Biochemist: What are the two sequences?

Structural biologist: The target is the flagellar protein FliT from Cyanophyceae, possibly a single domain of it: MLTSAQTSQLQHCLELARDITQHQEAIAQFTHLRDAIVQDEAAKTLIDGIWAEVLAARRSAAFWQQLSDVEKDVSERLAQNHVQLQQNYLRLMQEM

The starting binder is an antibody Fv, numbered sequentially along each chain: VH: EVQLVESGGGLVQPGGSLRLSCAASGYTFSDYFDHWVRQAPGKGLEWIGGIIPVRGRTIFSPKFKGRFTISADTSKNTAYLQMNSLRAEDTAVYYCARNLPDGYIPYWGQGTLVTVSS VL: DIQMTQSPSSLSASVGDRVTITCRASSSVSYDLVHWYQQKPGKAPKLLIYSNSILESGVPSRFSGSRSGTDFTLTISSLQPEDFATYYCQQGNLRATFGQGTKVEIK

Predicted structure:
Amino acid sequence: MLTSAQTSQLQHCLELARDITQHQEAIAQFTHLRDAIVQDEAAKTLIDGIWAEVLAARRSAAFWQQLSDVEKDVSERLAQNHVQLQQNYLRLMQEM
Amino acid sequence: EVQLVESGGGLVQPGGSLRLSCAASGYTFSDYFDHWVRQAPGKGLEWIGGIIPVRGRTIFSPKFKGRFTISADTSKNTAYLQMNSLRAEDTAVYYCARNLPDGYIPYWGQGTLVTVSS
Amino acid sequence: DIQMTQSPSSLSASVGDRVTITCRASSSVSYDLVHWYQQKPGKAPKLLIYSNSILESGVPSRFSGSRSGTDFTLTISSLQPEDFATYYCQQGNLRATFGQGTKVEIK
């Protein structure tokens, strides 16, 4: 059973993991928490591997979000450009 | 351990074409990002672009738009760089590289030399 | 359209010296993260540091990275003979952008 203090430390690690600019601190805080709970060196190695994958998954999610945001913004600008070109064409036709 | 091997480099005349290959071996995740990076003699690294093969997504540096294309064959674990209308300034060592799409690149091939000379 | 301006372009130092290399990003955009690579002549680049300050596995602890605003720094605390190389920074979440490189020469 984790203590209340250890549970709070874990929640802080998870919050740090969500901010990819804070991953060095996430590693440091998690290592401290791990050392307080786990004595077996093989278990430490396993847990470190899993934590590294959690952090990597957070970085990958951030990349995919950025790619999605860029593609959405391009689509919106193209739609706006088509509307503007259409309006410009109508104005020119009226001047004939 | 991921290993990458480039091939297809060589001597080509200006205006010519080459296709480079990057064969990967070892363990890989399904959402990997294959990159092409070049380095002219005595110069720095220049990112050309990359592909996420299982998603069919290609991302290019604006500089290389139109002359170079990137493709992949996931069944062969191989990425390709098609270079057309080659110029002398395209002379460089061409590296392929691979990561998960998370911004940094831990796996690099040893490069293949392309020389564009009349 | 982010450019990475790396300085100095070259330096000479003695074994044991502290060496500092700086990259400056042309603007602050989402995910201001810089990665550092070492390249020896005739070899492919090797990742040293990712996400500003996290050491890649197997990289000696004399290498460190830090950030202040749009300035990103690679430090070698005590230069060793095997650290003779060219160092590159790289930024870009969608499109990679490399600095111009810093050649470190050992006297």

All structures here are computed, and every effect on binding comes from calculation rather than measurement.

Biochemist: Where does the antibody sit?

Structural biologist: Mainly on a helical stretch of the target from Arg59 to Val74. The heavy-chain loops gather around the target's Phe63 and Trp64, with salt bridges to Arg59 and Glu71. The light chain meets Gln66 and its neighbours, plus a second patch comprising Ile20 and Thr21 in a loop and His23, Gln24 and Ile27 in a helix.

Biochemist: What does heavy-chain G103L do?

Structural biologist: Predicted binding is improved. This CDR-H3 glycine has no persistent contact, whereas leucine lies against the target's Arg59 and Phe63. The added nonpolar surface probably outweighs the loss of a hydrogen bond from heavy-chain Tyr104 to Arg59. This variant becomes the baseline.

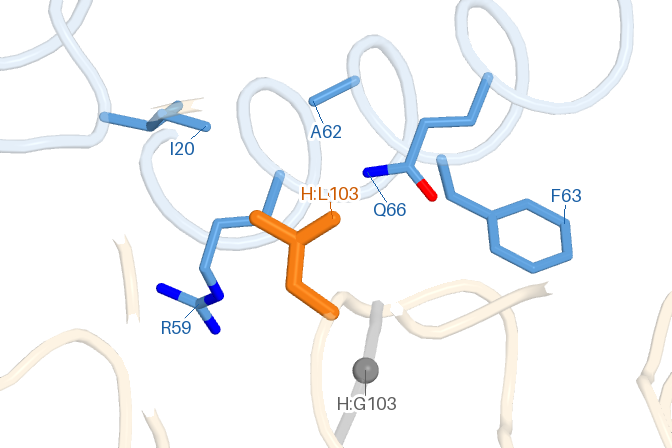
Heavy-chain G103L near Arg59, Phe63 and Gln66, with the old side chain gray, the new one orange and target residues blue. The close-ups each come from a single predicted structure, whose polar contacts are dashed; a bond that most other predictions lack is treated as absent in the text.

Biochemist: And heavy-chain D102S, next door?

Structural biologist: The modelled interaction gets weaker. Asp102 rests against the target's Arg59 and forms a salt bridge with it. Serine, short and uncharged, only grazes Arg59 and Phe63, so the missing charge pair is the likely cause. Aspartate stays.

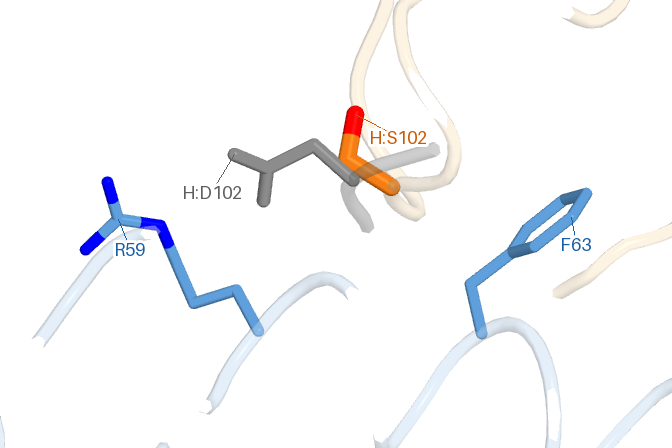
Heavy-chain D102S with the target's Arg59 and Phe63.

Biochemist: What about heavy-chain D102Y?

Structural biologist: Predicted affinity falls sharply, and the replacement is dropped. The complex can no longer be placed with confidence, so tyrosine's contacts are unknown. Like serine, it cannot supply the salt bridge to the target's Arg59, and its bulk may add to the problem.

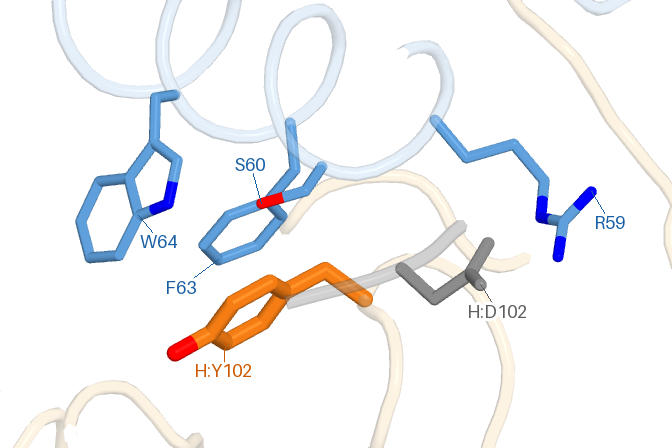
Heavy-chain D102Y with the target's Arg59, Ser60, Phe63 and Trp64.

Biochemist: How does heavy-chain D31F+I59L fare?

Structural biologist: The pair is predicted to be deleterious and is not kept. In CDR-H1, phenylalanine sits against the target's Trp64, as aspartate does. At CDR-H2 position 59, a faint touch on the target's Leu67 gives way to an equally faint one on Val70. These contacts don't explain the decline, and neither replacement can be singled out.

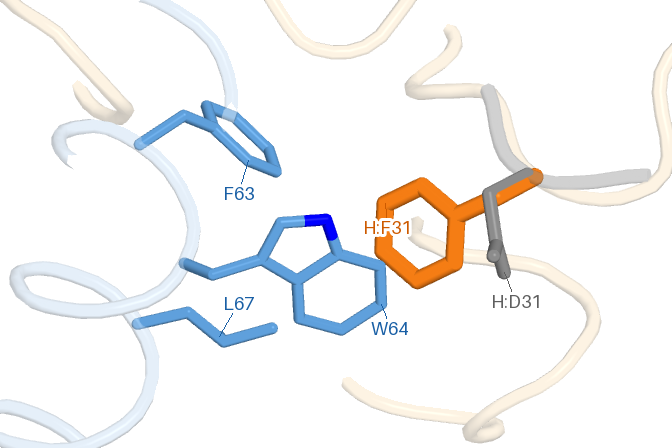
Heavy-chain D31F with the target's Phe63, Trp64 and Leu67.

Biochemist: What happens with heavy-chain F33Y?

Structural biologist: Predicted affinity rises, making this the new baseline. Either ring at this CDR-H1 position leans on the target's Phe63. Heavy-chain Tyr104 regains its hydrogen bond to Arg59, while heavy-chain Leu103 loses Phe63, and light-chain Tyr31 and Leu33 lose Gln66 and Thr21, respectively. Tyrosine preserves the aromatic contact and adds a hydroxyl, but this mixed exchange offers no clear reason for the gain.

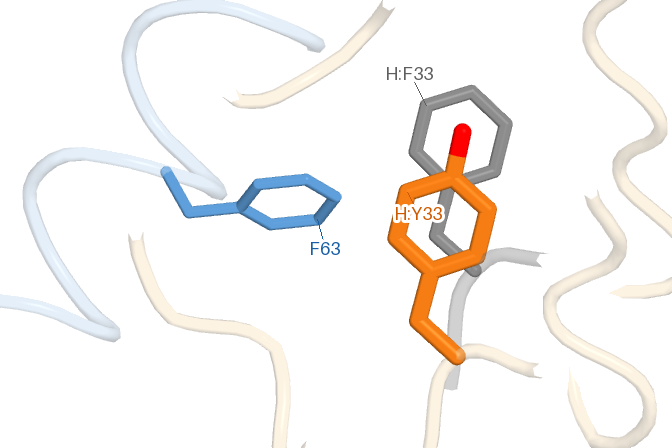
Heavy-chain F33Y beside the target's Phe63.

Biochemist: And heavy-chain I52V + light-chain S30K?

Structural biologist: The modelled interaction gets stronger, and both replacements join the baseline. In CDR-H2, the smaller valine keeps isoleucine's contacts with the target's Phe63 and Trp64 and adds Leu67, while heavy-chain Val54 now reaches Trp64. In CDR-L1, Ser30's hydrogen bond to the target's Gln66 disappears, and lysine finds no regular partner.

Light-chain Tyr31 and Leu33 recover Gln66 and Thr21. On the heavy chain, Arg57 stops packing against Glu71, Tyr104 loses its hydrogen bond to Arg59, and Pro101 loses a backbone hydrogen bond to Ser60. A closer nonpolar fit may be responsible for the gain, but the credit belongs to the pair.

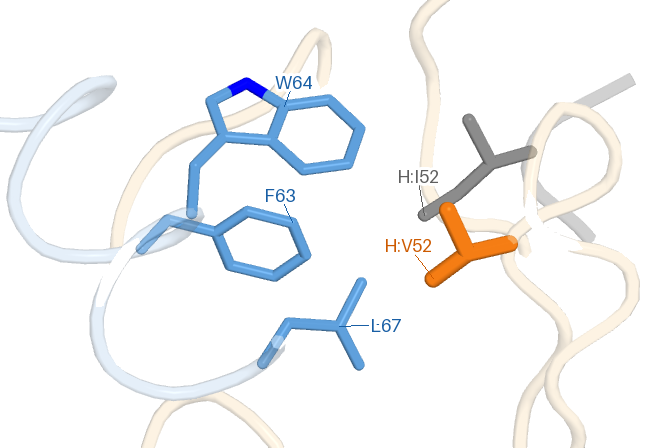
Heavy-chain I52V with the target's Phe63, Trp64 and Leu67.

Biochemist: What does light-chain Y31S do?

Structural biologist: Predicted binding is reduced, so tyrosine stays. Its ring extends from CDR-L1 across the target's Ile20, Ala62 and Gln66, linking the two patches. Serine merely brushes Ile20, Thr21 and Gln66, and may be too small or polar for this spot.

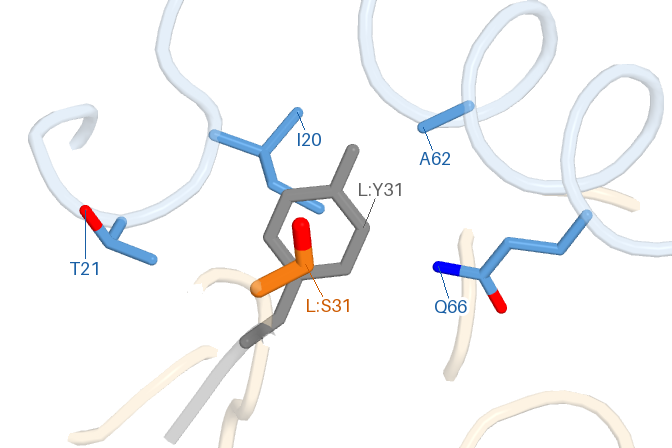
Light-chain Y31S with the target's Ile20, Thr21, Ala62 and Gln66.

Biochemist: And heavy-chain N99Q?

Structural biologist: Predicted binding is weaker, and the baseline stands. Asn99 in CDR-H3 has no lasting contact, and glutamine only skims the target's Phe63. Light-chain Ser53 gains contact with Gln24, but light-chain Asn93 loses its hydrogen bond to Gln66 and light-chain Leu94 loses Val70. The extra methylene may disturb how the loops sit together.

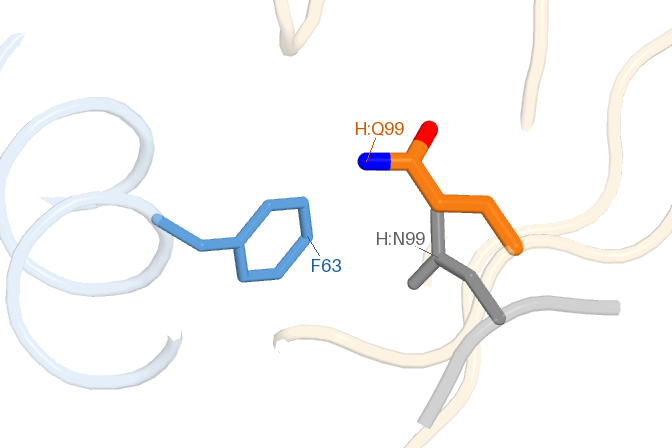
Heavy-chain N99Q near the target's Phe63.

Biochemist: How about light-chain A96P?

Structural biologist: It is predicted to be neutral and is not adopted. Neither residue at this CDR-L3 position engages the target consistently. Heavy-chain Arg57 loses contact with Leu67 and light-chain Leu94 with Val70, apparently at little cost.

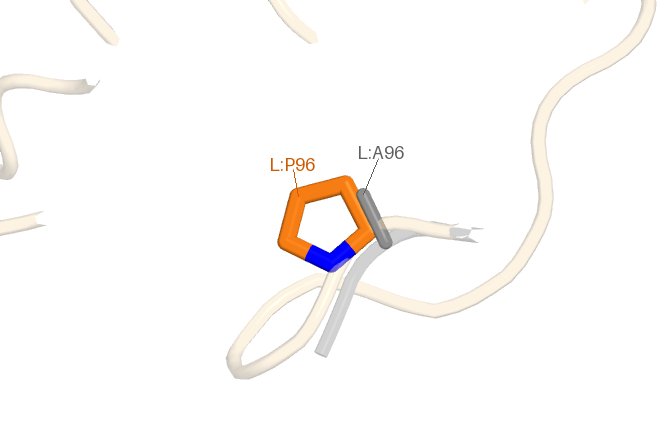
Light-chain A96P, with no target residue near enough to draw.

Biochemist: What comes of light-chain Y31I?

Structural biologist: Predicted binding is essentially unchanged, and the baseline keeps tyrosine. Isoleucine retains none of the ring's contacts with the target's Ile20, Ala62 and Gln66, though light-chain Asp32 now meets Thr21. That may compensate, but it also means that lost ring contacts cannot fully explain the serine result.

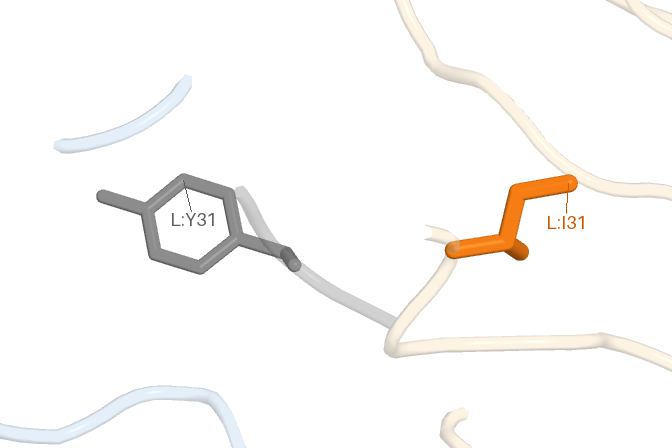
Light-chain Y31I, with the old binder overlaid on the new pose and no target residue near enough to draw.

Biochemist: And heavy-chain D31R?

Structural biologist: Predicted affinity holds about level, so it is not carried forward. Arginine lies against the target's Trp64 just as aspartate does, while light-chain Leu94 loses Val70. Tolerance of a reversed charge suggests that this contact does not depend on electrostatics.

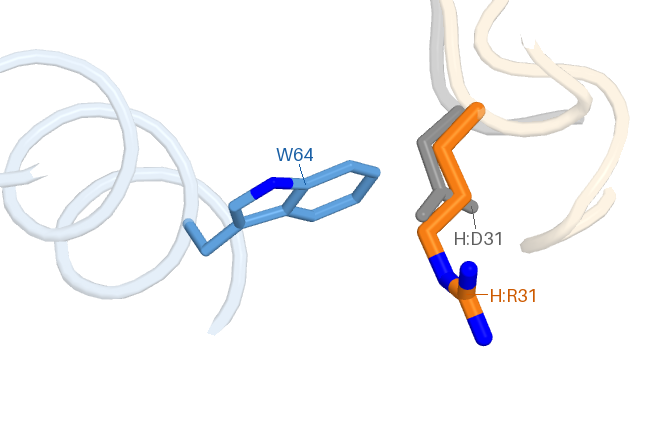
Heavy-chain D31R beside the target's Trp64.

Biochemist: What does heavy-chain P101S do?

Structural biologist: The modelled interaction stays much the same, and proline remains. Serine preserves this CDR-H3 position's contacts with the target's Phe63 and Trp64 and adds hydrogen bonds to Ser60, including a backbone one. Light-chain Leu94 again loses Val70. The new bonds may do little more than replace bonds to water.

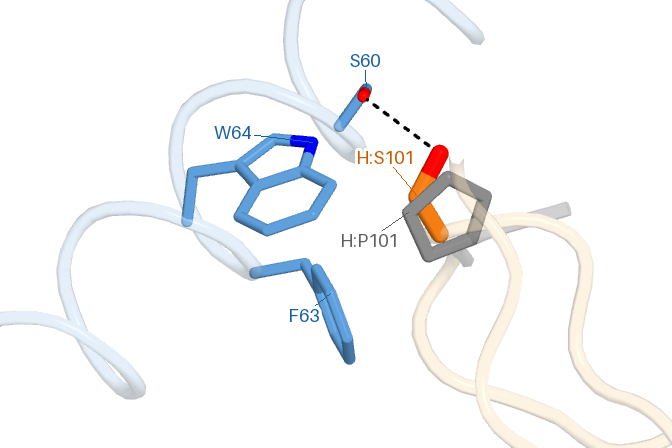
Heavy-chain P101S with the target's Ser60, Phe63 and Trp64.

Biochemist: And heavy-chain D31E?

Structural biologist: Predicted binding is about unchanged, leaving the baseline as it is. The longer acid still rests on the target's Trp64, and light-chain Leu94 lets go of Val70. Together with arginine, this suggests some freedom in both length and charge.

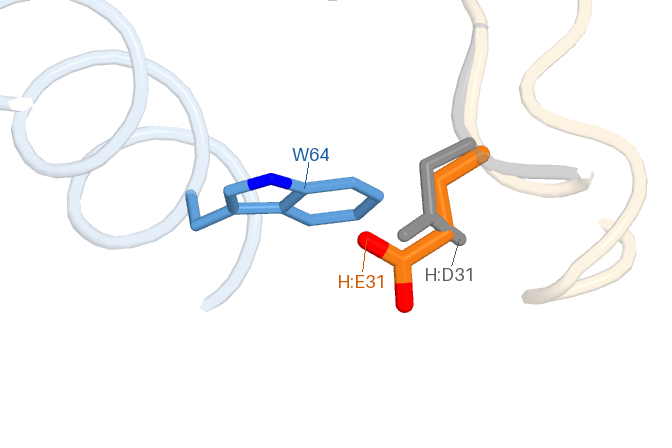
Heavy-chain D31E beside the target's Trp64.

Biochemist: How does heavy-chain N99Q + light-chain R95L fare?

Structural biologist: Predicted affinity falls, and neither is kept. Glutamine again makes only a glancing contact with the target's Phe63, where asparagine has no stable one. CDR-L3 position 95 has no persistent contact as either arginine or leucine. Since N99Q is predicted to be deleterious alone, it could account for this result, with R95L providing no evident rescue.

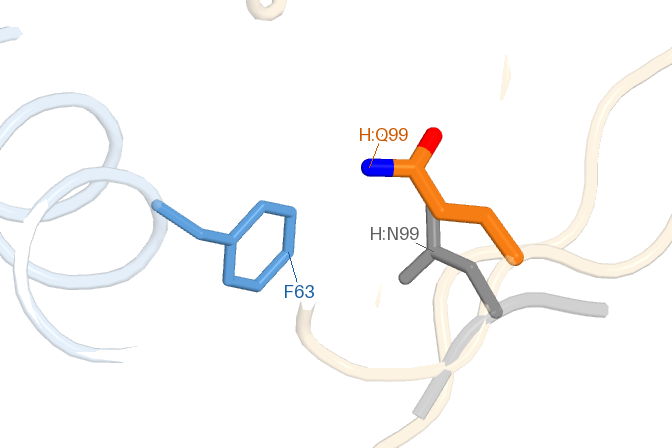
Heavy-chain N99Q near the target's Phe63.

Biochemist: What about light-chain I54F+E56Q?

Structural biologist: Predicted binding is weaker, so the pair is set aside. In CDR-L2, phenylalanine covers the same target residues as isoleucine: His23, Gln24 and Ile27. Position 56 has no sustained contact before or after, and light-chain Ser53 gains a hydrogen bond to Gln24. The contacts don't account for the loss, which could stem from either replacement.

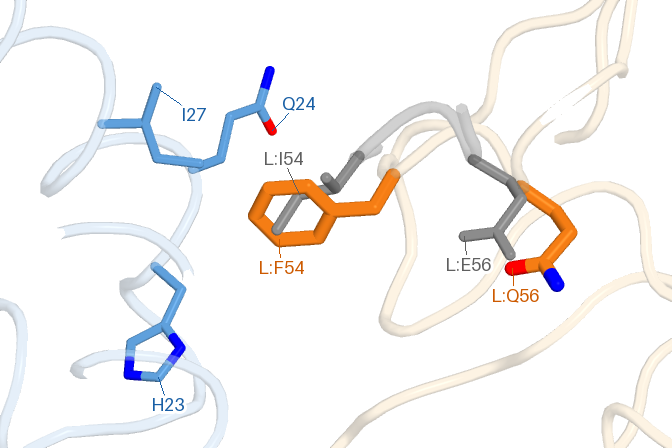
Light-chain I54F+E56Q with the target's His23, Gln24 and Ile27.

Biochemist: Which design comes out best overall?

Structural biologist: The one carrying heavy-chain F33Y+I52V+G103L and light-chain S30K. Its predicted binding is much stronger than the starting antibody's, and its interface is modelled with confidence. Its sequence is: VH: EVQLVESGGGLVQPGGSLRLSCAASGYTFSDYYDHWVRQAPGKGLEWIGGIVPVRGRTIFSPKFKGRFTISADTSKNTAYLQMNSLRAEDTAVYYCARNLPDLYIPYWGQGTLVTVSS VL: DIQMTQSPSSLSASVGDRVTITCRASSSVKYDLVHWYQQKPGKAPKLLIYSNSILESGVPSRFSGSRSGTDFTLTISSLQPEDFATYYCQQGNLRATFGQGTKVEIK

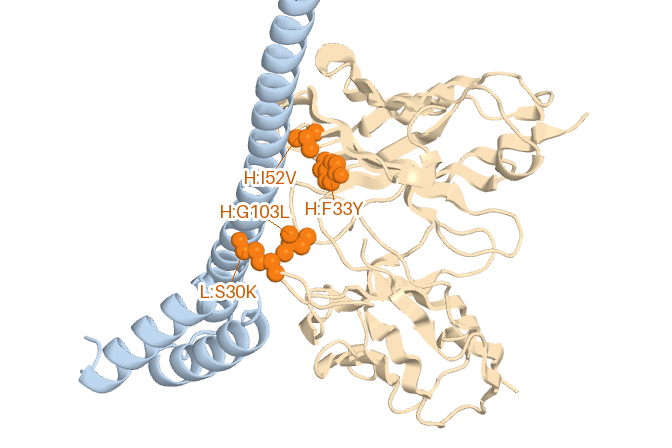
The whole final complex, with the target pale blue, the binder pale orange and side chains that differ from the start as orange spheres.

Biochemist: So what does this target want from a binder?

Structural biologist: The predictions favor an acid at heavy-chain 102, paired with the target's Arg59, and leucine rather than glycine beside it at 103. They favor aromatic and compact nonpolar side chains around the target's Phe63, Trp64 and Leu67, supplied by heavy-chain Tyr33, Val52 and Val54 and light-chain Leu94, although Val52 is assessed only together with light-chain Lys30.

Heavy-chain Arg55 forms a salt bridge with Glu71 and light-chain Asn93 a hydrogen bond with Gln66, while light-chain Leu33 and Ile54 cover the second patch. None of these is varied alone. Light-chain 31 accepts tyrosine or isoleucine, heavy-chain 31 accepts either charge, and heavy-chain 101 accepts proline or serine.

The predictions disfavor serine and especially tyrosine at heavy-chain 102, glutamine at heavy-chain 99 and serine at light-chain 31. They also disfavor the two pairs that introduce phenylalanine, at heavy-chain 31 and light-chain 54, where the ring reaches no new target residue.